Target, a bacterial thioredoxin family protein: MRLPFKVLAIIVMLTSTARAELPAATATAVNQALSSGKPTLIDFGLRTCPVCKKMAPYLESLSNEYQGRANILFIDVRADQTTAQKFRVQMLPTQIFINPQGKEIQRHTGFMDKENIVKGLKSAGLK

Starting binder, a 122-residue nanobody: QVQLQESGGGLVQAGGSLRLSCAVSGSNYIINDMGWYRQAPGKQREFVASILDNDDIKYRDSVKGRFTISRDNAKNTVYLQMNSLKPEDTAVYYCNAFVFSRGNRDNLLSYWGQGTQVTVSS

The two are predicted to dock like this:
Amino acid sequence: MRLPFKVLAIIVMLTSTARAELPAATATAVNQALSSGKPTLIDFGLRTCPVCKKMAPYLESLSNEYQGRANILFIDVRADQTTAQKFRVQMLPTQIFINPQGKEIQRHTGFMDKENIVKGLKSAGLK
Amino acid sequence: QVQLQESGGGLVQAGGSLRLSCAVSGSNYIINDMGWYRQAPGKQREFVASILDNDDIKYRDSVKGRFTISRDNAKNTVYLQMNSLKPEDTAVYYCNAFVFSRGNRDNLLSYWGQGTQVTVSS
Repeated sequence: MRLPFKVLAIIVMLTSTARAELPAATATAVNQALSSGKPTLIDFGLRTCPVCKKMAPYLESLSNEYQGRANILFIDVRADQTTAQKFRVQMLPTQIFINPQGKEIQRHTGFMDKENIVKGLKSAGLK
Repeated sequence: QVQLQESGGGLVQAGGSLRLSCAVSGSNYIINDMGWYRQAPGKQREFVASILDNDDIKYRDSVKGRFTISRDNAKNTVYLQMNSLKPEDTAVYYCNAFVFSRGNRDNLLSYWGQGTQVTVSS
């Protein structure tokens, strides 16, 4: 007696197309991060920039890993020129590392891998 | 070095049309993205339209259906066709470009034009 094979069709294969990228931060979120008493990374970029796309999963992964211990923010420069001008960002991507007192301690332009991002956050006070 | 030059601004009656041009000059660059921004007196600079290196186009919601961005790669020029102009479109319009230096794809450089005035009278 064959088992009815038709019951297998109930399994809906949901192909998740979740993007491994941070949502763009608002200027309010930036201000809250700088006054939070936590180290902050602000990544300035574009969704369409090849190097920015390569970094996006790293930033998303690290934001999840360090939730509550560091702020990791993405600014879409096309959408928010005001914040980019405030931080004097002209090259993309640019990573700005800010200590718990809200002071910029360093910045980097171009690609950063996970290891170097974590190193930058530690220099900004990540424990 | 890269330079951007806007042209095509002016005074127009509401409901009228203008076409802005932005010519990119210089050497040893590759354009990644170009766009238009505008700034009215006492307001922050706001996004209007962009065209990406893959020809993807985005518009500010308030101009969608009235403005059209286009590109002529042979002339290194981007255009903004502005139709059905309203007094609230009055602003200085700025061209922006993100470019790679030839031989360096690790980052983008941002360049701005000097702006062109658009005035829409009621």

The site comprises target loop residues Leu46, Thr48, Cys49, Val77, Arg78, Val89 to Pro93, Gly110 and Phe111, with helical Pro50, Val51, Gln81, Thr82 and Gln85. The nanobody, numbered sequentially, meets it through its CDR loops and framework. All structures and binding outcomes are computed rather than measured. Each variant is compared with the parent, the best design so far.

## Variant 1

Histidine in place of Asn32, in CDR1, is predicted to strengthen binding. Asparagine only grazes target Thr48 and Pro50, whereas histidine hydrogen-bonds to the Thr48 backbone, which plausibly explains the gain. His32 is carried forward.

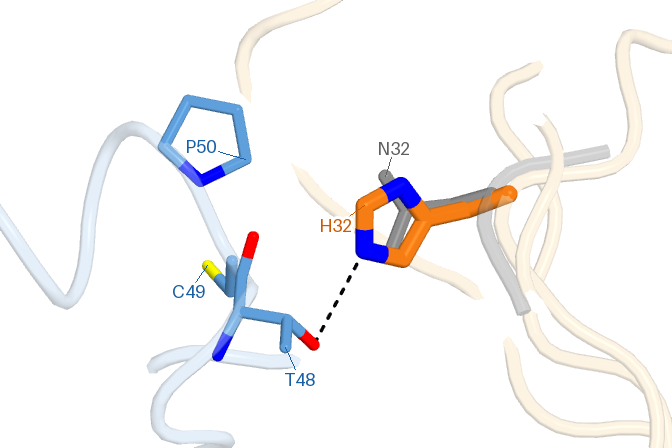
Histidine (orange) in place of Asn32 (gray), with target Thr48, Cys49 and Pro50 (blue). In every panel, a dashed line is a polar contact in that particular model; the text goes by what most predictions agree on, which may be fewer bonds.

## Variant 2

Aspartate in place of Asn107, in CDR3, ranks below the parent in predicted binding. Both residues rest against target Met91. The similarly shaped aspartate may suffer because that nonpolar neighbor cannot compensate its charge. Asn107 stays.

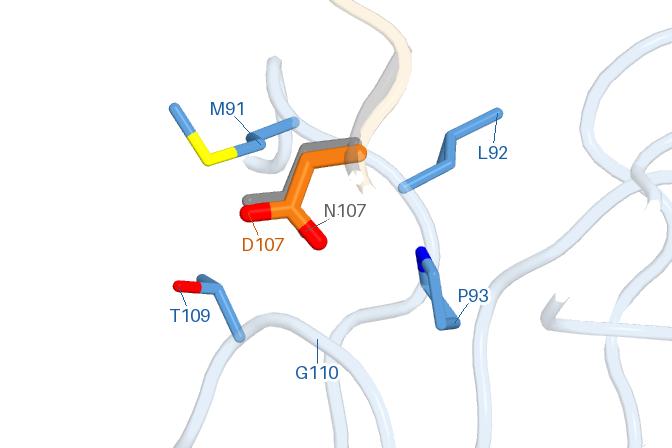
Aspartate in place of Asn107, with target Met91, Leu92 and Pro93.

## Variant 3

With phenylalanine in place of CDR3 Leu108, the modelled hold on the target is far looser. Leucine lies against target Cys49 and forms a backbone hydrogen bond with Leu92. The variant yields no reliable pose, so a poor fit of the larger ring is only conjecture. Leu108 stays.

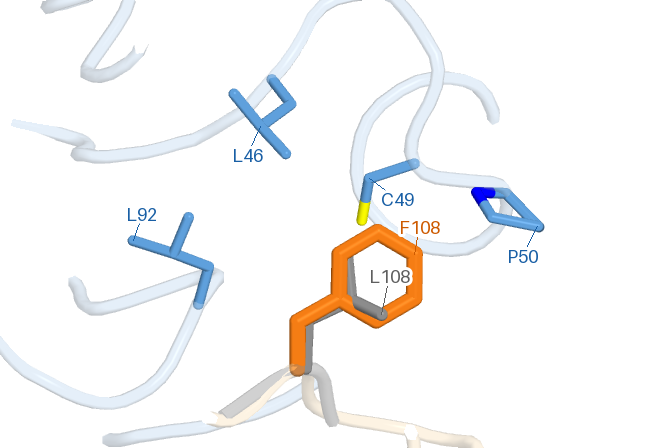
Phenylalanine in place of Leu108, with target Leu46, Cys49 and Leu92.

## Variant 4

For glutamate in place of Asp33, in CDR1, predicted binding improves greatly. In the parent, aspartate forms a salt bridge with target Arg78. Glutamate keeps it and also hydrogen-bonds to target Thr48, its extra methylene probably helping it reach both. Binder Lys58 gains contact with Arg78, while binder Ser110 loses its packing against target Gln90. Glu33 is carried forward.

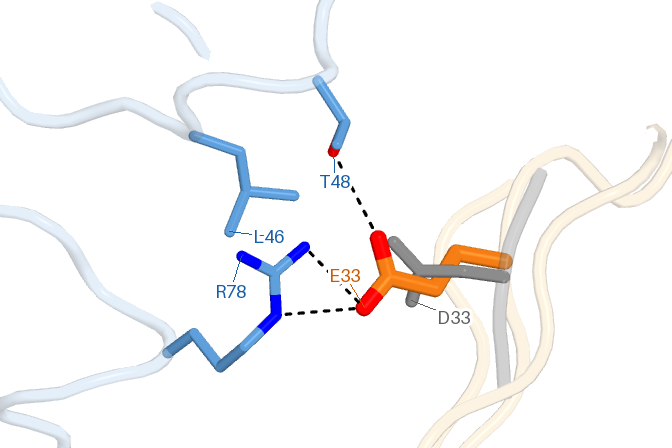
Glutamate in place of Asp33, with target Thr48 and Arg78.

## Variant 5

Glycine in place of Asn107 appears inconsequential for predicted binding. In the current parent, asparagine merely skims the target around Met91 and Gly110, and glycine is similarly marginal near Val51 and Leu92. The amide seems to contribute little. The parent is retained.

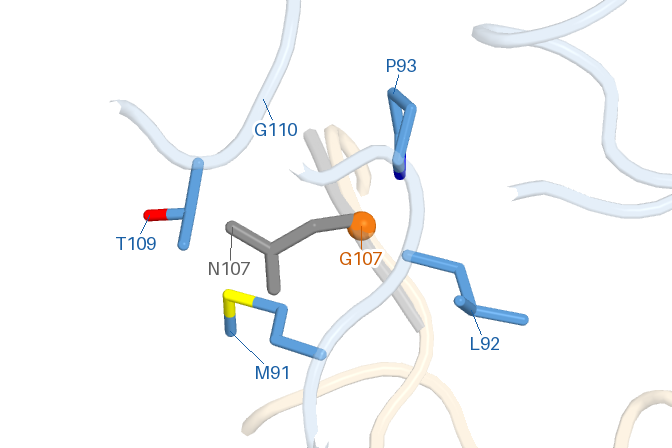
Glycine in place of Asn107, with target Met91, Leu92 and Gly110.

## Variant 6

Phenylalanine in place of Arg105 and tyrosine in place of Leu108, both in CDR3, are together predicted to weaken binding sharply. Position 105 only brushes target Val51 in either form. Tyr108 keeps leucine's contacts with target Cys49 and Leu92 and adds packing against Leu46 and Pro50. However, binder His32 loses its bond to target Thr48, and binder Phe98 leaves target Val77. The ring may displace its neighbors, although the mutations are not separated here. Neither is kept.

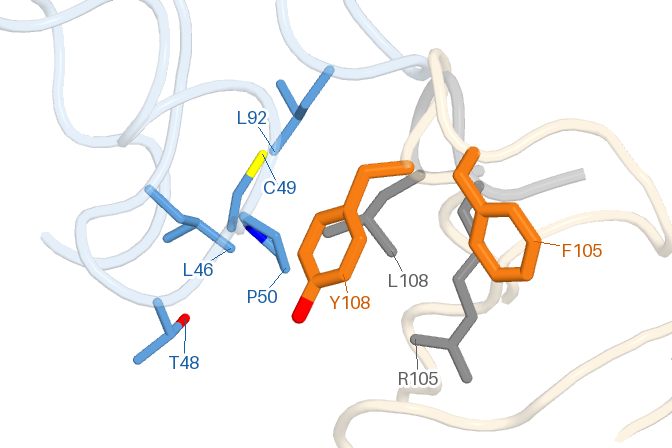
The variant with phenylalanine in place of Arg105 and tyrosine in place of Leu108, with target Leu46, Cys49, Pro50 and Leu92.

## Variant 7

Arginine in place of Phe98, in CDR3, falls far below the parent in predicted binding. Phenylalanine covers a hydrophobic patch formed by target Leu46, Val77 and Leu92. No dependable pose emerges with arginine, whose charge is presumably a poor substitute for a ring on this surface. Phe98 stays.

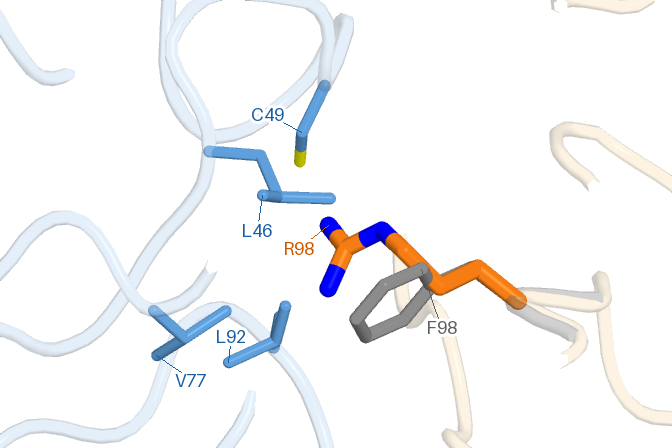
Arginine in place of Phe98, laid onto the parent's pose, with target Leu46, Val77 and Leu92.

## Variant 8

With serine in place of Leu108, the computed hold is much looser. The complex cannot be modelled with confidence, and serine may be too small and polar to replace leucine against target Cys49. Together with the aromatic variants, this suggests a need for a medium-sized hydrophobic side chain. Leu108 stays.

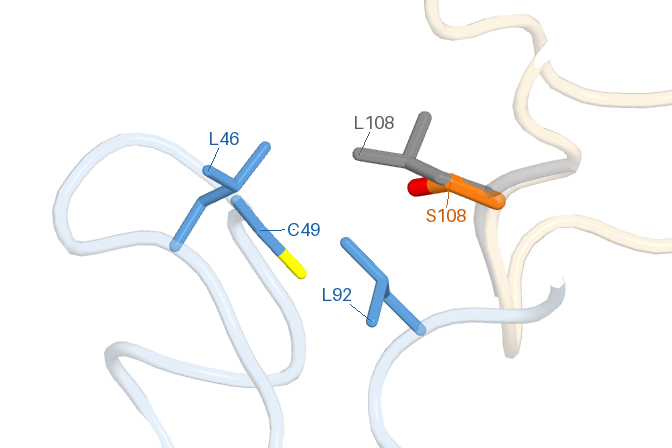
Serine in place of Leu108, with target Leu46, Cys49 and Leu92.

## Variant 9

For serine in place of Asn107, predicted binding holds about steady. Like asparagine, serine makes only glancing contact with target Met91, Leu92 and Gly110. Small neutral residues seem interchangeable here, and the parent is retained.

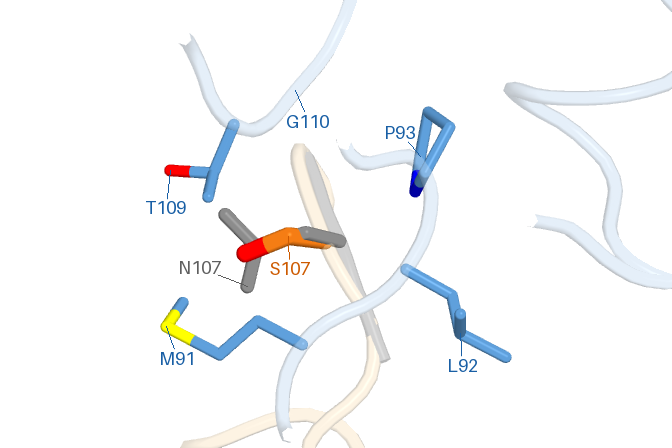
Serine in place of Asn107, with target Met91, Leu92 and Gly110.

## Variant 10

Glutamate in place of Leu109, in CDR3, appears unfavorable to modelled binding. Both side chains lie against target Met91, but a carboxylate probably suits methionine less well than leucine's hydrocarbon does, echoing aspartate at binder position 107. Leu109 stays.

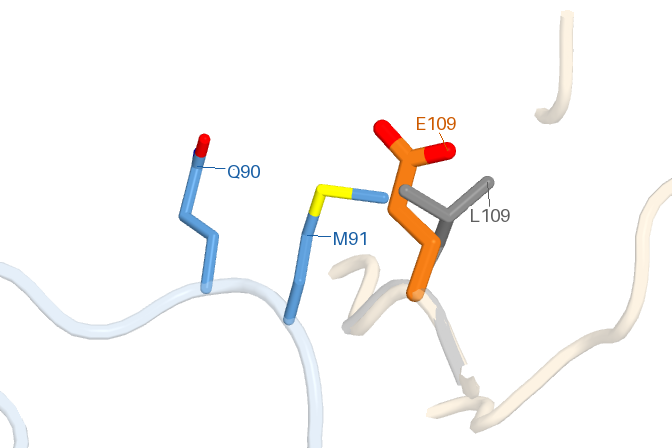
Glutamate in place of Leu109, with target Gln90 and Met91.

## Variant 11

Tyrosine in place of Ser110, in CDR3, is predicted to weaken binding substantially. Serine contributes a backbone hydrogen bond with target Gln90. Tyrosine keeps it, adds hydrogen bonds to Gln90 and the Val89 backbone, and presses against Val89, Gln90 and Leu92. Elsewhere, binder Gln44 and Lys58 lose contact with target Thr82 and Arg78, respectively. The local gains do not explain the result, but the bulky ring may shift the nanobody. Ser110 stays.

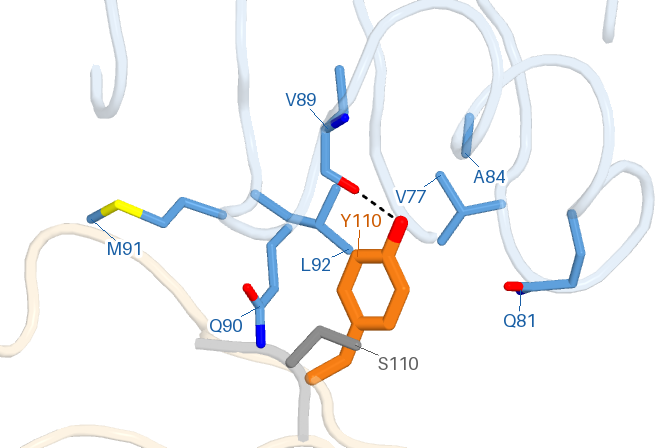
Tyrosine in place of Ser110, with target Val89, Gln90 and Leu92.

## Variant 12

Alanine in place of Phe98 ranks far below the parent in computed binding. Of the ring's target partners, Leu46, Val77 and Leu92, alanine retains only a trace of contact with Leu46. The binder gains contacts with target Thr48 and Arg78, but its framework residues Tyr37, Gln44 and Phe47 lose packing against Gln81, Thr82 and Arg78, respectively. The ring seems to anchor the wider interface. Phe98 stays.

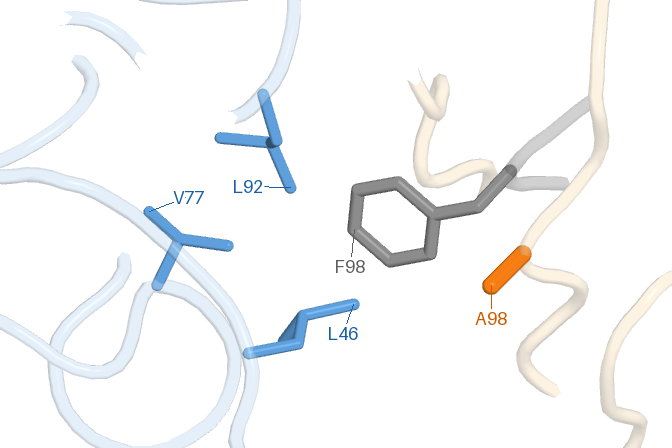
Alanine in place of Phe98, with target Leu46, Val77 and Leu92.

## Variant 13

With glutamine in place of Leu52, in CDR2, the predicted hold is neither appreciably firmer nor looser. Both residues contact target Thr48, whose partly polar side chain may accept either. A close approach of like charges, binder Lys58 and target Arg78, disappears without evident benefit. The parent is retained.

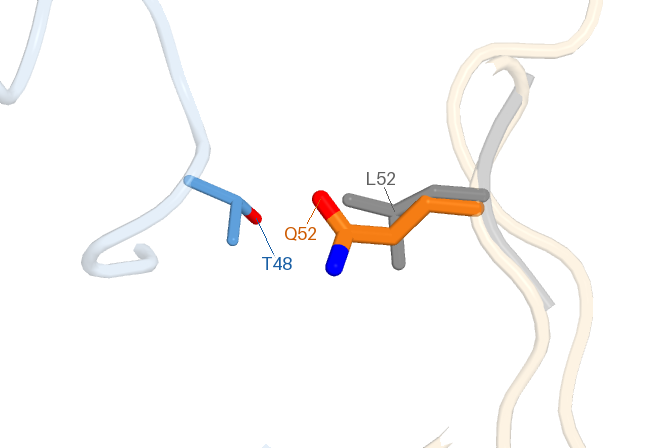
Glutamine in place of Leu52, with target Thr48.

## Variant 14

For isoleucine in place of Ser110, predicted binding improves. Isoleucine preserves the backbone hydrogen bond with target Gln90 and adds packing against Gln90 and Leu92. Unlike tyrosine, it costs no contacts elsewhere, suggesting room for a compact hydrophobic group. Ile110 is carried forward.

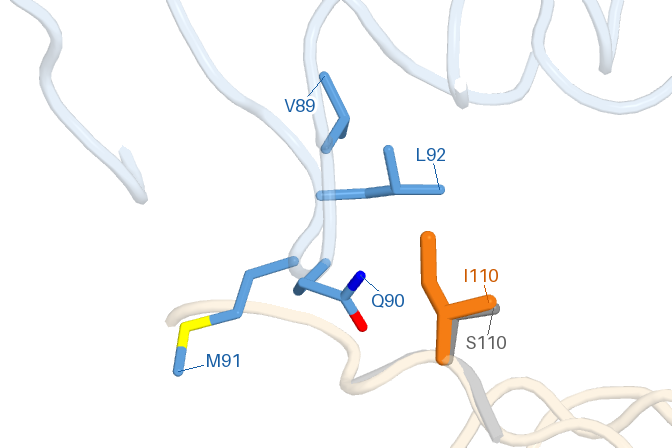
Isoleucine in place of Ser110, with target Val89, Gln90, Met91 and Leu92.

## Variant 15

Tryptophan in place of Phe100 and proline in place of Asn107, both in CDR3, together appear favorable to predicted binding. Tryptophan lies against target Pro50, as phenylalanine does, while proline settles onto target Met91, which asparagine only skims. Binder Asp106 gains contact with target Val51 and Gly110 and a hydrogen bond to the Phe111 backbone. Proline may shape the loop and tryptophan may offer a broader face, but neither can be credited alone. Both are carried forward.

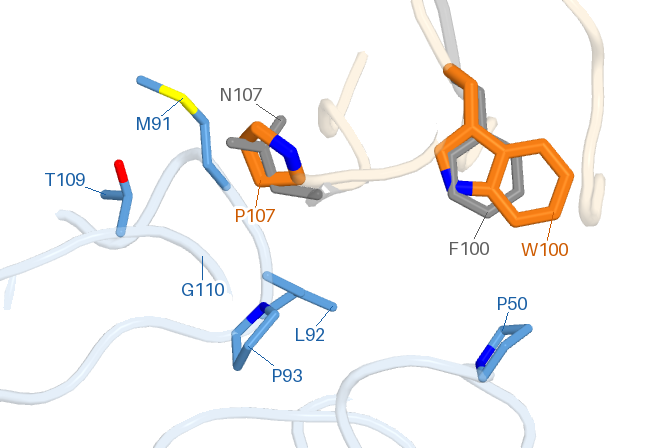
Tryptophan in place of Phe100 and proline in place of Asn107, with target Pro50, Met91 and Gly110.

## Final design

The best design overall carries His32, Glu33, Trp100, Pro107 and Ile110. Its interface is confidently modelled, and it is predicted to bind far better than the starting nanobody.

Final sequence: QVQLQESGGGLVQAGGSLRLSCAVSGSNYIIHEMGWYRQAPGKQREFVASILDNDDIKYRDSVKGRFTISRDNAKNTVYLQMNSLKPEDTAVYYCNAFVWSRGNRDPLLIYWGQGTQVTVSS

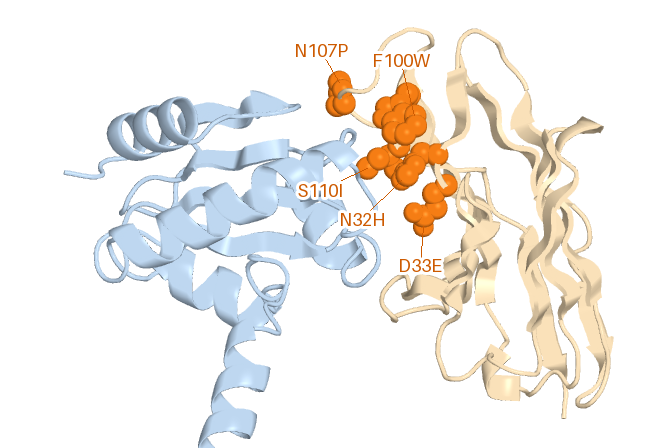
The final complex, with the target pale blue, the binder pale orange and side chains that differ from the start as orange spheres.

The predictions favor a hydrophobic CDR3, with phenylalanine at binder position 98 over target Leu46, Val77 and Leu92, leucine at 108 against Cys49, leucine at 109 against Met91, and isoleucine at 110 beside Gln90 and Leu92. Backbone hydrogen bonds from 108 and 110 secure this segment. Trp100 and Pro107 are supported only as a pair. In CDR1, the predictions favor histidine at 32, bonding to the target's Thr48 backbone, and glutamate at 33, spanning Thr48 and Arg78. The framework adds contacts with target Arg78, Gln81 and Thr82.

Binder position 52 tolerates glutamine, and 107 tolerates small neutral residues. The predictions disfavor acidic side chains at 107 or 109 beside target Met91, a tiny or charged residue at 98, serine or an aromatic ring at 108, and tyrosine at 110, even where a ring adds local contacts.